Biochemist: The target is the DUF4406 domain-containing protein from Longicatena caecimuris: MKIYIAGSVTYSCAYKIEFEDTVQRLKSLGCDVLNPVRSEVKGYKRRIDEGLKKLIQCDAIYLIRGYENSEDAKLELQYAKTVGLMIIYG

The starting antibody Fv, numbered sequentially along each chain: VH: EVKLVESGEGLVKPGGSLKLSCAASGFIFKKYIMSWVRQTPEKRLDWVAYILAHRGTAYYADTVKGRFTISRDNARNTLYLQMSSLKSEDTAMYYCTRINTESESNNFDVWGTGTTVTVSS VL: DIVMTQSQKFMSTSVGDRVSVTCKASQNDRLYVAWYQQKSGQSPKVVIYSNSSRSSGVPDRFTGSGSGTDFTLTISNVQSEDLAEYFCHQFYLVYVTFGGGTKLEIK

Folding the sequences together gives this model.
Amino acid sequence: MKIYIAGSVTYSCAYKIEFEDTVQRLKSLGCDVLNPVRSEVKGYKRRIDEGLKKLIQCDAIYLIRGYENSEDAKLELQYAKTVGLMIIYG
Amino acid sequence: EVKLVESGEGLVKPGGSLKLSCAASGFIFKKYIMSWVRQTPEKRLDWVAYILAHRGTAYYADTVKGRFTISRDNARNTLYLQMSSLKSEDTAMYYCTRINTESESNNFDVWGTGTTVTVSS
Amino acid sequence: DIVMTQSQKFMSTSVGDRVSVTCKASQNDRLYVAWYQQKSGQSPKVVIYSNSSRSSGVPDRFTGSGSGTDFTLTISNVQSEDLAEYFCHQFYLVYVTFGGGTKLEIK
Repeated sequence: MKIYIAGSVTYSCAYKIEFEDTVQRLKSLGCDVLNPVRSEVKGYKRRIDEGLKKLIQCDAIYLIRGYENSEDAKLELQYAKTVGLMIIYG
Repeated sequence: EVKLVESGEGLVKPGGSLKLSCAASGFIFKKYIMSWVRQTPEKRLDWVAYILAHRGTAYYADTVKGRFTISRDNARNTLYLQMSSLKSEDTAMYYCTRINTESESNNFDVWGTGTTVTVSS
Repeated sequence: DIVMTQSQKFMSTSVGDRVSVTCKASQNDRLYVAWYQQKSGQSPKVVIYSNSSRSSGVPDRFTGSGSGTDFTLTISNVQSEDLAEYFCHQFYLVYVTFGGGTKLEIK
């Protein structure tokens, strides 16, 4: 299963730890993992376009806790719902 | 109004083949992940397979992998299960199901009435 | 695979009582559990999803609870129409597993 991870790109060491733990857990279950476009990428449209290019390659979207605080993740979730991807809540 | 109706019931000898169909109505079929779940004579529920809407990628329970093929025809709103190399343990009521992905528990929110497969010598 | 265990196959209760059906997961993997009700001669139907959310049309007397590995479907003020078999269910990534079922009898 090819999984796009979507979530808040805010700030805390706890988010980084949860993200890395999630990536490792999914890989250990035999999943291919695609990471979100980094927040350092300038330009909202460019960041969204690049994220959707990754997401379209995937079977599922994985929502890290706190994803509700990310406009990018919320948009990606709406795309996933529209095209019928598997949606996994962390 | 949402309906799933299975067909293709049969009595088959071990090693035989059978194809099940599921006619869907009342929803936009091509947007939903679809699945087969079976219920054994002992009343256990066993997931069989599901097929994604987006890419049509299919996933199978280990017990049927390599023997069963799930497929869909979005133009005809129909889900299929091609079964081959059938074994007695495949004897069950087969349900067509729709997967709800809008909740944290991806769940089977619509079930058909079921169709019976019996594998017997 | 995550094994879902319903340790009691049968439970007997009386109208008006409170009953709890339990389900234990083999791994603590932050599961979101659904519960299905199957009345005799009918297809299963989902009554609880996401551990505690009621499906449309399900009476308030049905409550879901639990986290980690331990999950519970509680029926308060049991009614005669609650006679059914109840299955817990998890859907984690590729793997989909059901509990073995608990048949509720009302006397």

Structural biologist: Every structure here is a computed model, and every binding outcome is a prediction from those models, not a measurement.

Biochemist: What does light-chain Y92W do?

Structural biologist: It ranks level with the starting design, which remains the baseline. In CDR-L3, Tyr92 hydrogen-bonds to the target's helical Arg25. Tryptophan gives that up and rests against target Tyr62 and Ile88, perhaps an even exchange of polar contact for nonpolar surface.

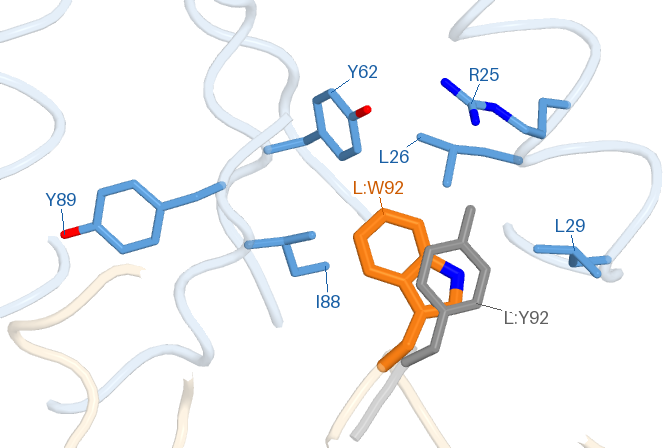
Light-chain Y92W near target Arg25, Tyr62 and Ile88, with the old side chain gray, the new one orange and target residues blue. The close-ups each come from a single predicted structure, whose polar contacts are dashed; a bond that most other predictions lack is treated as absent in the text.

Biochemist: And heavy-chain R55N/T57R with light-chain Y92E?

Structural biologist: Predicted binding is essentially unchanged, so the baseline stays. In CDR-H2, the salt bridge to target Asp59 moves from position 55 to the new Arg57, while Asn55 hydrogen-bonds to that aspartate. Light-chain Glu92 forms a salt bridge with target Arg25. The charges are complementary, yet bring no net benefit.

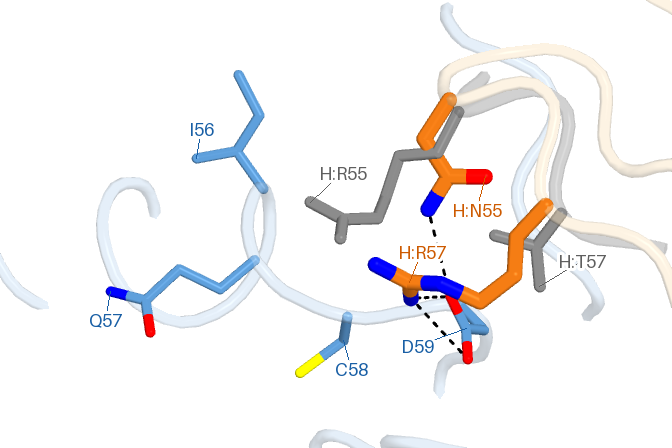
Heavy-chain R55N/T57R beside target Gln57 and Asp59.

Biochemist: How does light-chain Y92F fare?

Structural biologist: It is predicted to boost binding and becomes the baseline. Without the hydroxyl, the hydrogen bond to target Arg25 goes, and the ring nestles against target Arg25, Leu29 and Ile88. Light-chain Asp29 also gains a salt bridge to that arginine. I infer that this largely nonpolar patch suits a plain ring, and that bulkier tryptophan fits differently.

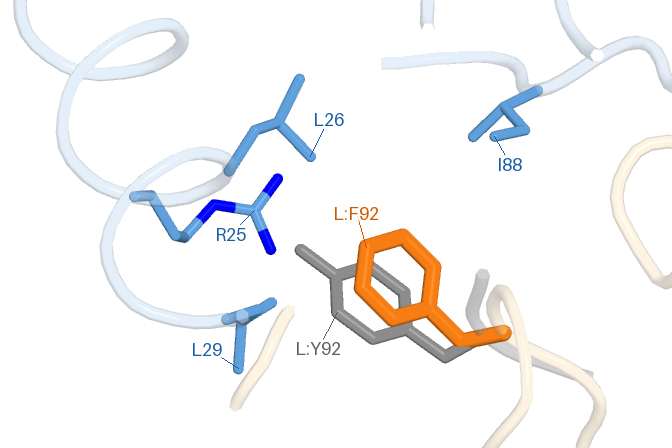
Light-chain Y92F among target Arg25, Leu29 and Ile88.

Biochemist: What about light-chain F92Q?

Structural biologist: That design ranks lower, and we keep Phe92. Glutamine only grazes target Arg25 and loses the ring's contacts with target Leu29 and Ile88. A flexible polar side chain is probably a poor cover for those hydrophobic residues.

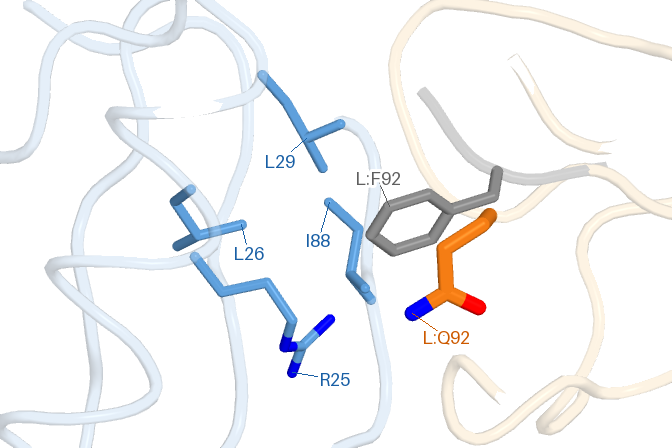
Light-chain F92Q near target Arg25, Leu29 and Ile88.

Biochemist: What happens with light-chain F92G/L93P/V94R?

Structural biologist: The combination is predicted to destabilize the complex severely and is dropped. Gly92 makes no lasting contact. Pro93 lies against target Ile3, Leu26, Leu29 and Ile88, and Arg94 hydrogen-bonds to the backbone of target Leu29 and Gly30, but these additions do not rescue it. Losing the ring is a plausible cause, although glycine and proline could also reshape CDR-L3.

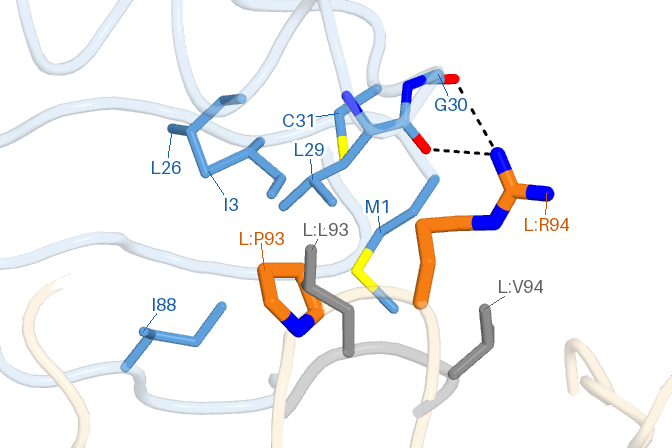
Light-chain L93P/V94R near target Ile3, Leu26, Leu29, Gly30 and Ile88.

Biochemist: What does heavy-chain A53G do?

Structural biologist: The ranking hardly moves, and Ala53 stays. Alanine rests on the target's loop residue Gly84, whereas glycine makes a backbone-to-backbone hydrogen bond with it. Neighboring heavy-chain His54 trades its bond to the target's Ile56 backbone for one to Val83, so gains and losses may cancel.

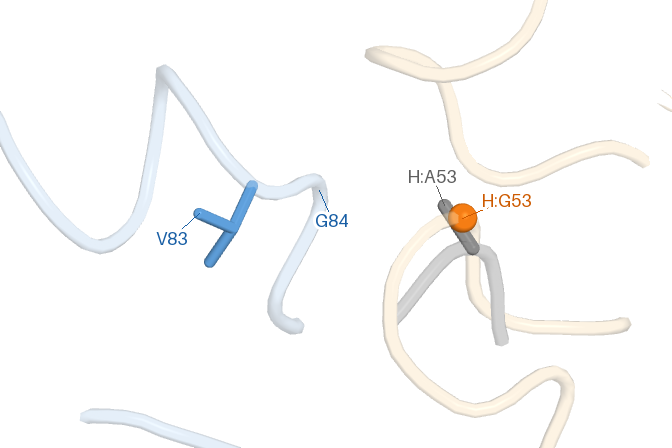
Heavy-chain A53G beside target Val83 and Gly84.

Biochemist: And heavy-chain E104R?

Structural biologist: It leaves predicted binding about the same and is not adopted. In CDR-H3, arginine keeps the glutamate's contact with target Tyr89 and adds a salt bridge to target Glu68. Heavy-chain His54 loses its bond to the target's Ile56 backbone, however, and salt bridges often yield little once the cost of shedding water is paid.

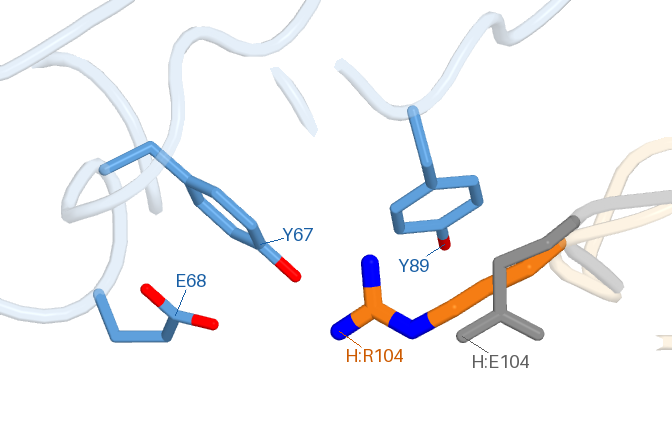
Heavy-chain E104R near target Glu68 and Tyr89.

Biochemist: How about heavy-chain T101N with light-chain R30N/F91I?

Structural biologist: This ranks alongside the baseline without replacing it. In CDR-L1, Asn30 removes a positive charge close to target Arg65 and hydrogen-bonds to the target's Gly90 backbone. Meanwhile, heavy-chain Asn101 and light-chain Ile91 only brush target Ile87 and Met86, respectively, where their predecessors sat snugly. Looser packing may offset the relief from repulsion.

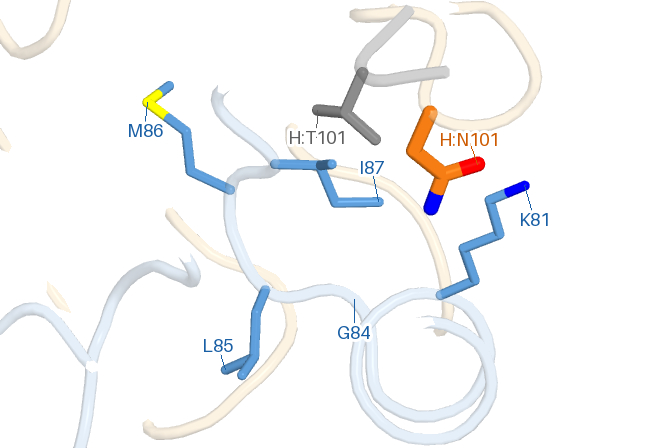
Heavy-chain T101N near target Lys81, Gly84 and Ile87.

Biochemist: What comes of heavy-chain Y59F/N106G with light-chain D29N?

Structural biologist: Together they are predicted to diminish binding, so the baseline holds. Heavy-chain Phe59 still meets target Met1 but lacks the hydroxyl that bonded to target Asp59. Gly106 loses the hydrogen bond to the target's Ile87 backbone, and light-chain Asn29 loses the salt bridge to target Arg25. Each substitution removes a polar link, so the blame cannot be assigned to one.

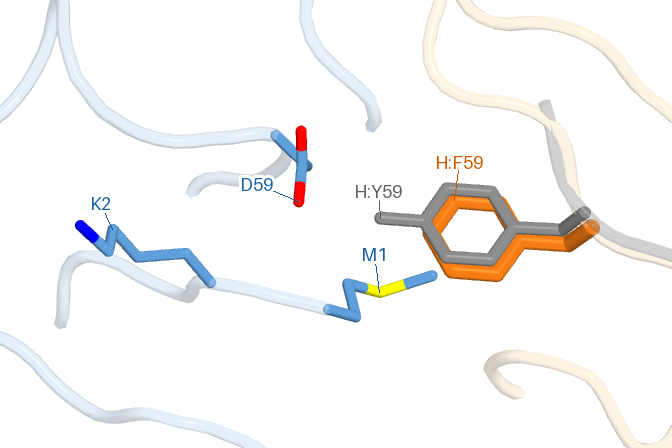
Heavy-chain Y59F beside target Met1 and Asp59.

Biochemist: What about heavy-chain R55K?

Structural biologist: No real change in binding is predicted, and Arg55 remains. In this baseline's model the arginine only skims the target around Ile56 to Cys58. Lysine hydrogen-bonds to the backbone of target Ile56 and Gln57, a natural pairing for an ammonium group, but apparently worth little here.

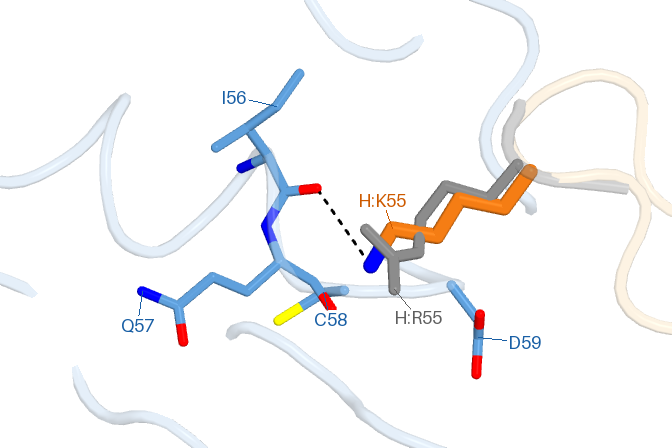
Heavy-chain R55K near target Ile56, Gln57 and Cys58.

Biochemist: And heavy-chain A53P?

Structural biologist: It is a tie in the ranking, so alanine is retained. Proline leans on target Gly84 just as alanine does. With glycine also tolerated, this position seems to accept various compact residues.

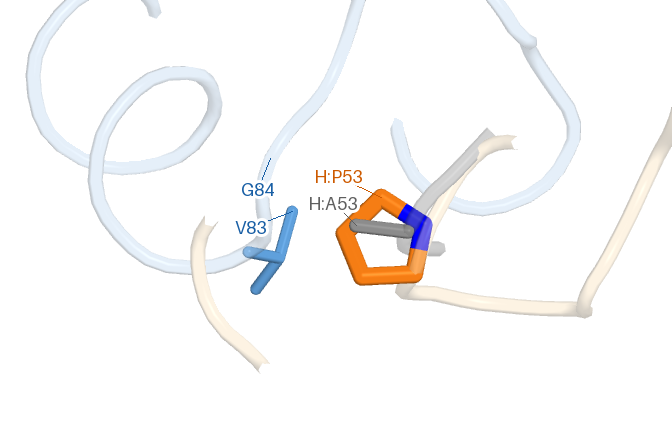
Heavy-chain A53P beside target Val83 and Gly84.

Biochemist: What do the models say about heavy-chain K31S/A53G/T101N?

Structural biologist: This set is predicted to stabilize the complex and becomes the baseline. In CDR-H1, Lys31 had only a glancing contact, while Ser31 sits against target Thr82 and hydrogen-bonds to its backbone. Gly53 again bonds to target Gly84, and Asn101 loosens the contact with target Ile87. Smaller residues may let the loops settle closer to the target. Ser31 is a tempting explanation, since A53G alone was neutral, but no design isolates it.

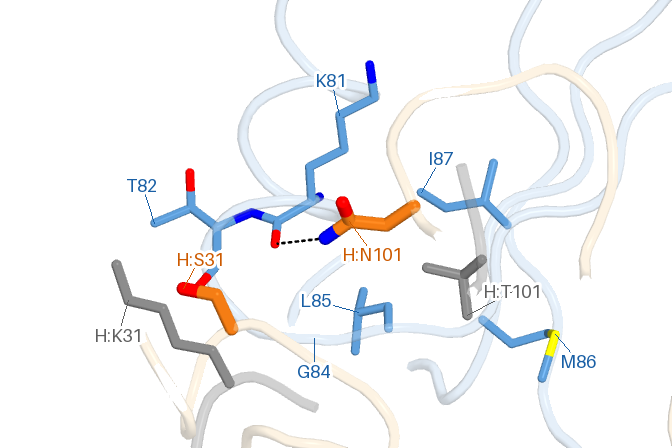
Heavy-chain K31S/T101N near target Lys81, Thr82, Gly84 and Ile87.

Biochemist: How does heavy-chain R55K/E104R/F108M compare?

Structural biologist: It ranks higher, and the whole set is carried forward. Arg55 had no stable contact in the preceding baseline, whereas Lys55 forms a salt bridge with target Asp59 and bonds to the backbone of target Gln57 and Cys58. Heavy-chain Thr57 regains its hold on that aspartate, and Arg104 pairs with target Glu68. Neither residue at position 108 engages the target. R55K and E104R were each neutral earlier, so the gain may reflect their combination, the altered background or an indirect effect of Met108.

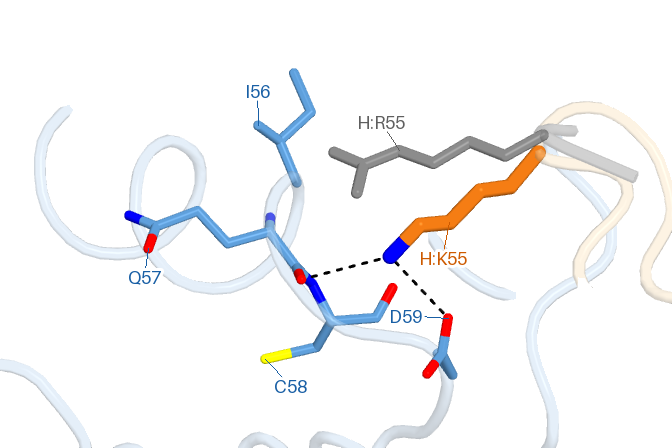
Heavy-chain R55K beside target Gln57, Cys58 and Asp59.

Biochemist: What about heavy-chain T57S/N100V with light-chain F91I?

Structural biologist: Predicted stability is much the same, and the baseline stands. Ser57 keeps the hydrogen bond to target Asp59, position 100 stays clear of the target, and light-chain Ile91 covers target Met86 as phenylalanine did. Heavy-chain Glu102 loses its salt bridge to target Lys81, though new CDR-H2 contacts may compensate.

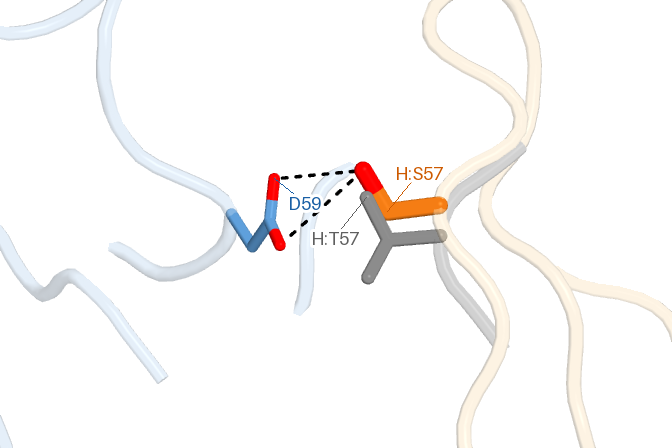
Heavy-chain T57S beside target Asp59.

Biochemist: And heavy-chain L52Y/E102T/N106Y?

Structural biologist: That design is predicted to diminish binding sharply and is set aside. Tyr52 adds a bond to the target's Asp59 backbone and contact with target Leu85. Tyr106 preserves the bond to the target's Ile87 backbone and presses against target Met86. But Thr102 forfeits the salt bridge to target Lys81, and heavy-chain Ser31 lets go of target Thr82. The previous design lost that bridge without penalty, so I suspect the bulky tyrosines shift the fit, though the contacts do not settle it.

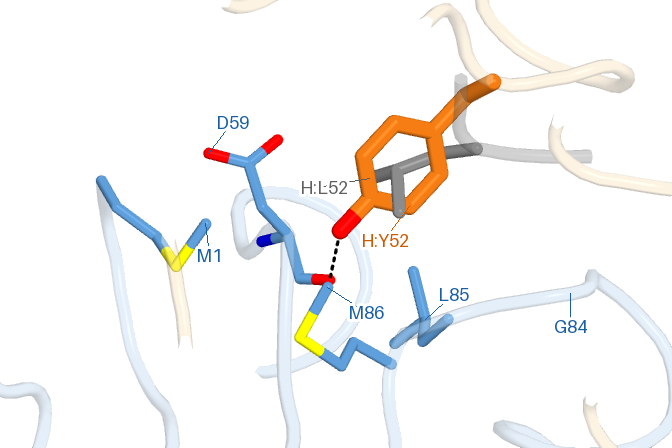
Heavy-chain L52Y near target Asp59, Leu85 and Met86.

Biochemist: What does heavy-chain T57S do alone?

Structural biologist: It ranks about even, and Thr57 stays. Serine gives up threonine's close packing against target Asp59 but keeps the hydrogen bond, suggesting that the methyl group is dispensable.

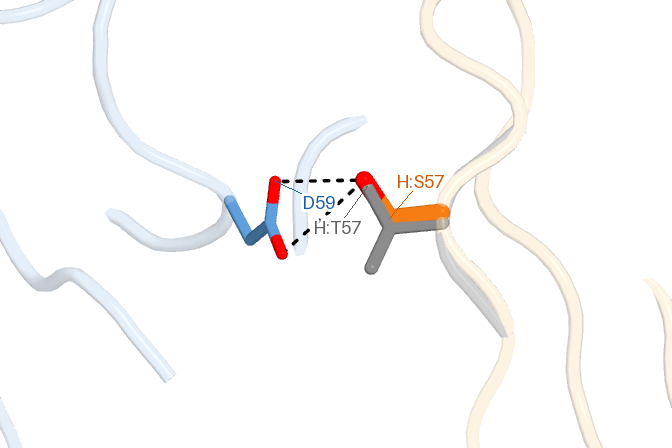
Heavy-chain T57S next to target Asp59.

Biochemist: And heavy-chain K30S?

Structural biologist: Binding is predicted to hold steady, so Lys30 is kept. Both side chains sit at the fringe of target Thr82, Val83 and Gly84, probably too peripheral to matter.

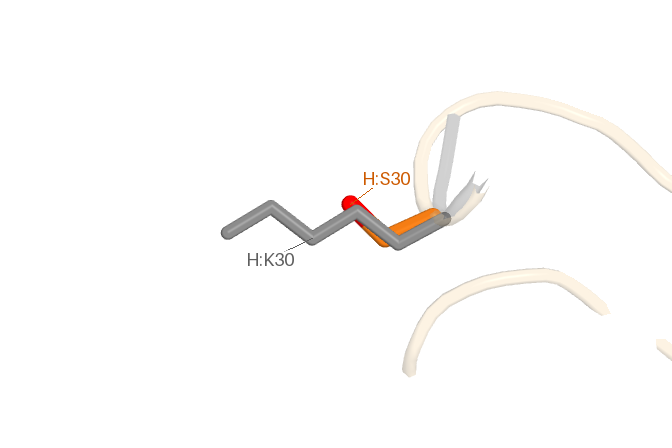
Heavy-chain K30S, with no target residue close enough to be drawn.

Biochemist: Which design is best overall?

Structural biologist: The one with light-chain Y92F and heavy-chain K31S/A53G/R55K/T101N/E104R/F108M. It ranks far higher than the start, and its interface is predicted with confidence. Its sequence is: VH: EVKLVESGEGLVKPGGSLKLSCAASGFIFKSYIMSWVRQTPEKRLDWVAYILGHKGTAYYADTVKGRFTISRDNARNTLYLQMSSLKSEDTAMYYCTRINNESRSNNMDVWGTGTTVTVSS VL: DIVMTQSQKFMSTSVGDRVSVTCKASQNDRLYVAWYQQKSGQSPKVVIYSNSSRSSGVPDRFTGSGSGTDFTLTISNVQSEDLAEYFCHQFFLVYVTFGGGTKLEIK

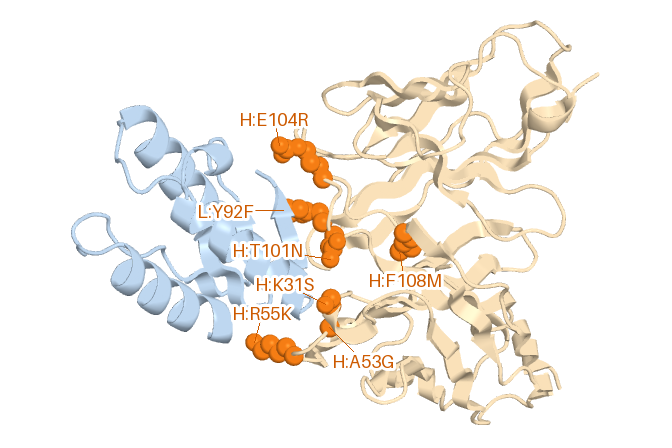
The final complex, with the target pale blue, the binder pale orange and side chains that differ from the start as orange spheres.

Biochemist: So what does this target want from a binder?

Structural biologist: The predictions favor nonpolar cover with polar links around it. The clearest preference is phenylalanine at light-chain 92, against target Leu29 and Ile88. Light-chain Leu93 extends that cover, while heavy-chain Ile33 and Tyr50 and light-chain Phe91 surround target Met86.

Around target Asp59, the best model places heavy-chain Lys55 and hydroxyls at heavy-chain 57 and 59. It pairs heavy-chain Arg104 with target Glu68, and uses heavy-chain Ser31, Gly53, His54 and Asn106 to bond to the target's backbone between Thr82 and Ile87. The substitutions among these help only in combination, so their individual value is uncertain.

The predictions argue against glutamine at light-chain 92 and, as groups, against rebuilding CDR-L3 with glycine, proline and arginine, stripping several polar links at once, or putting tyrosines at heavy-chain 52 and 106 while removing Glu102. An added hydrogen bond or salt bridge is often not enough to make a design rank higher.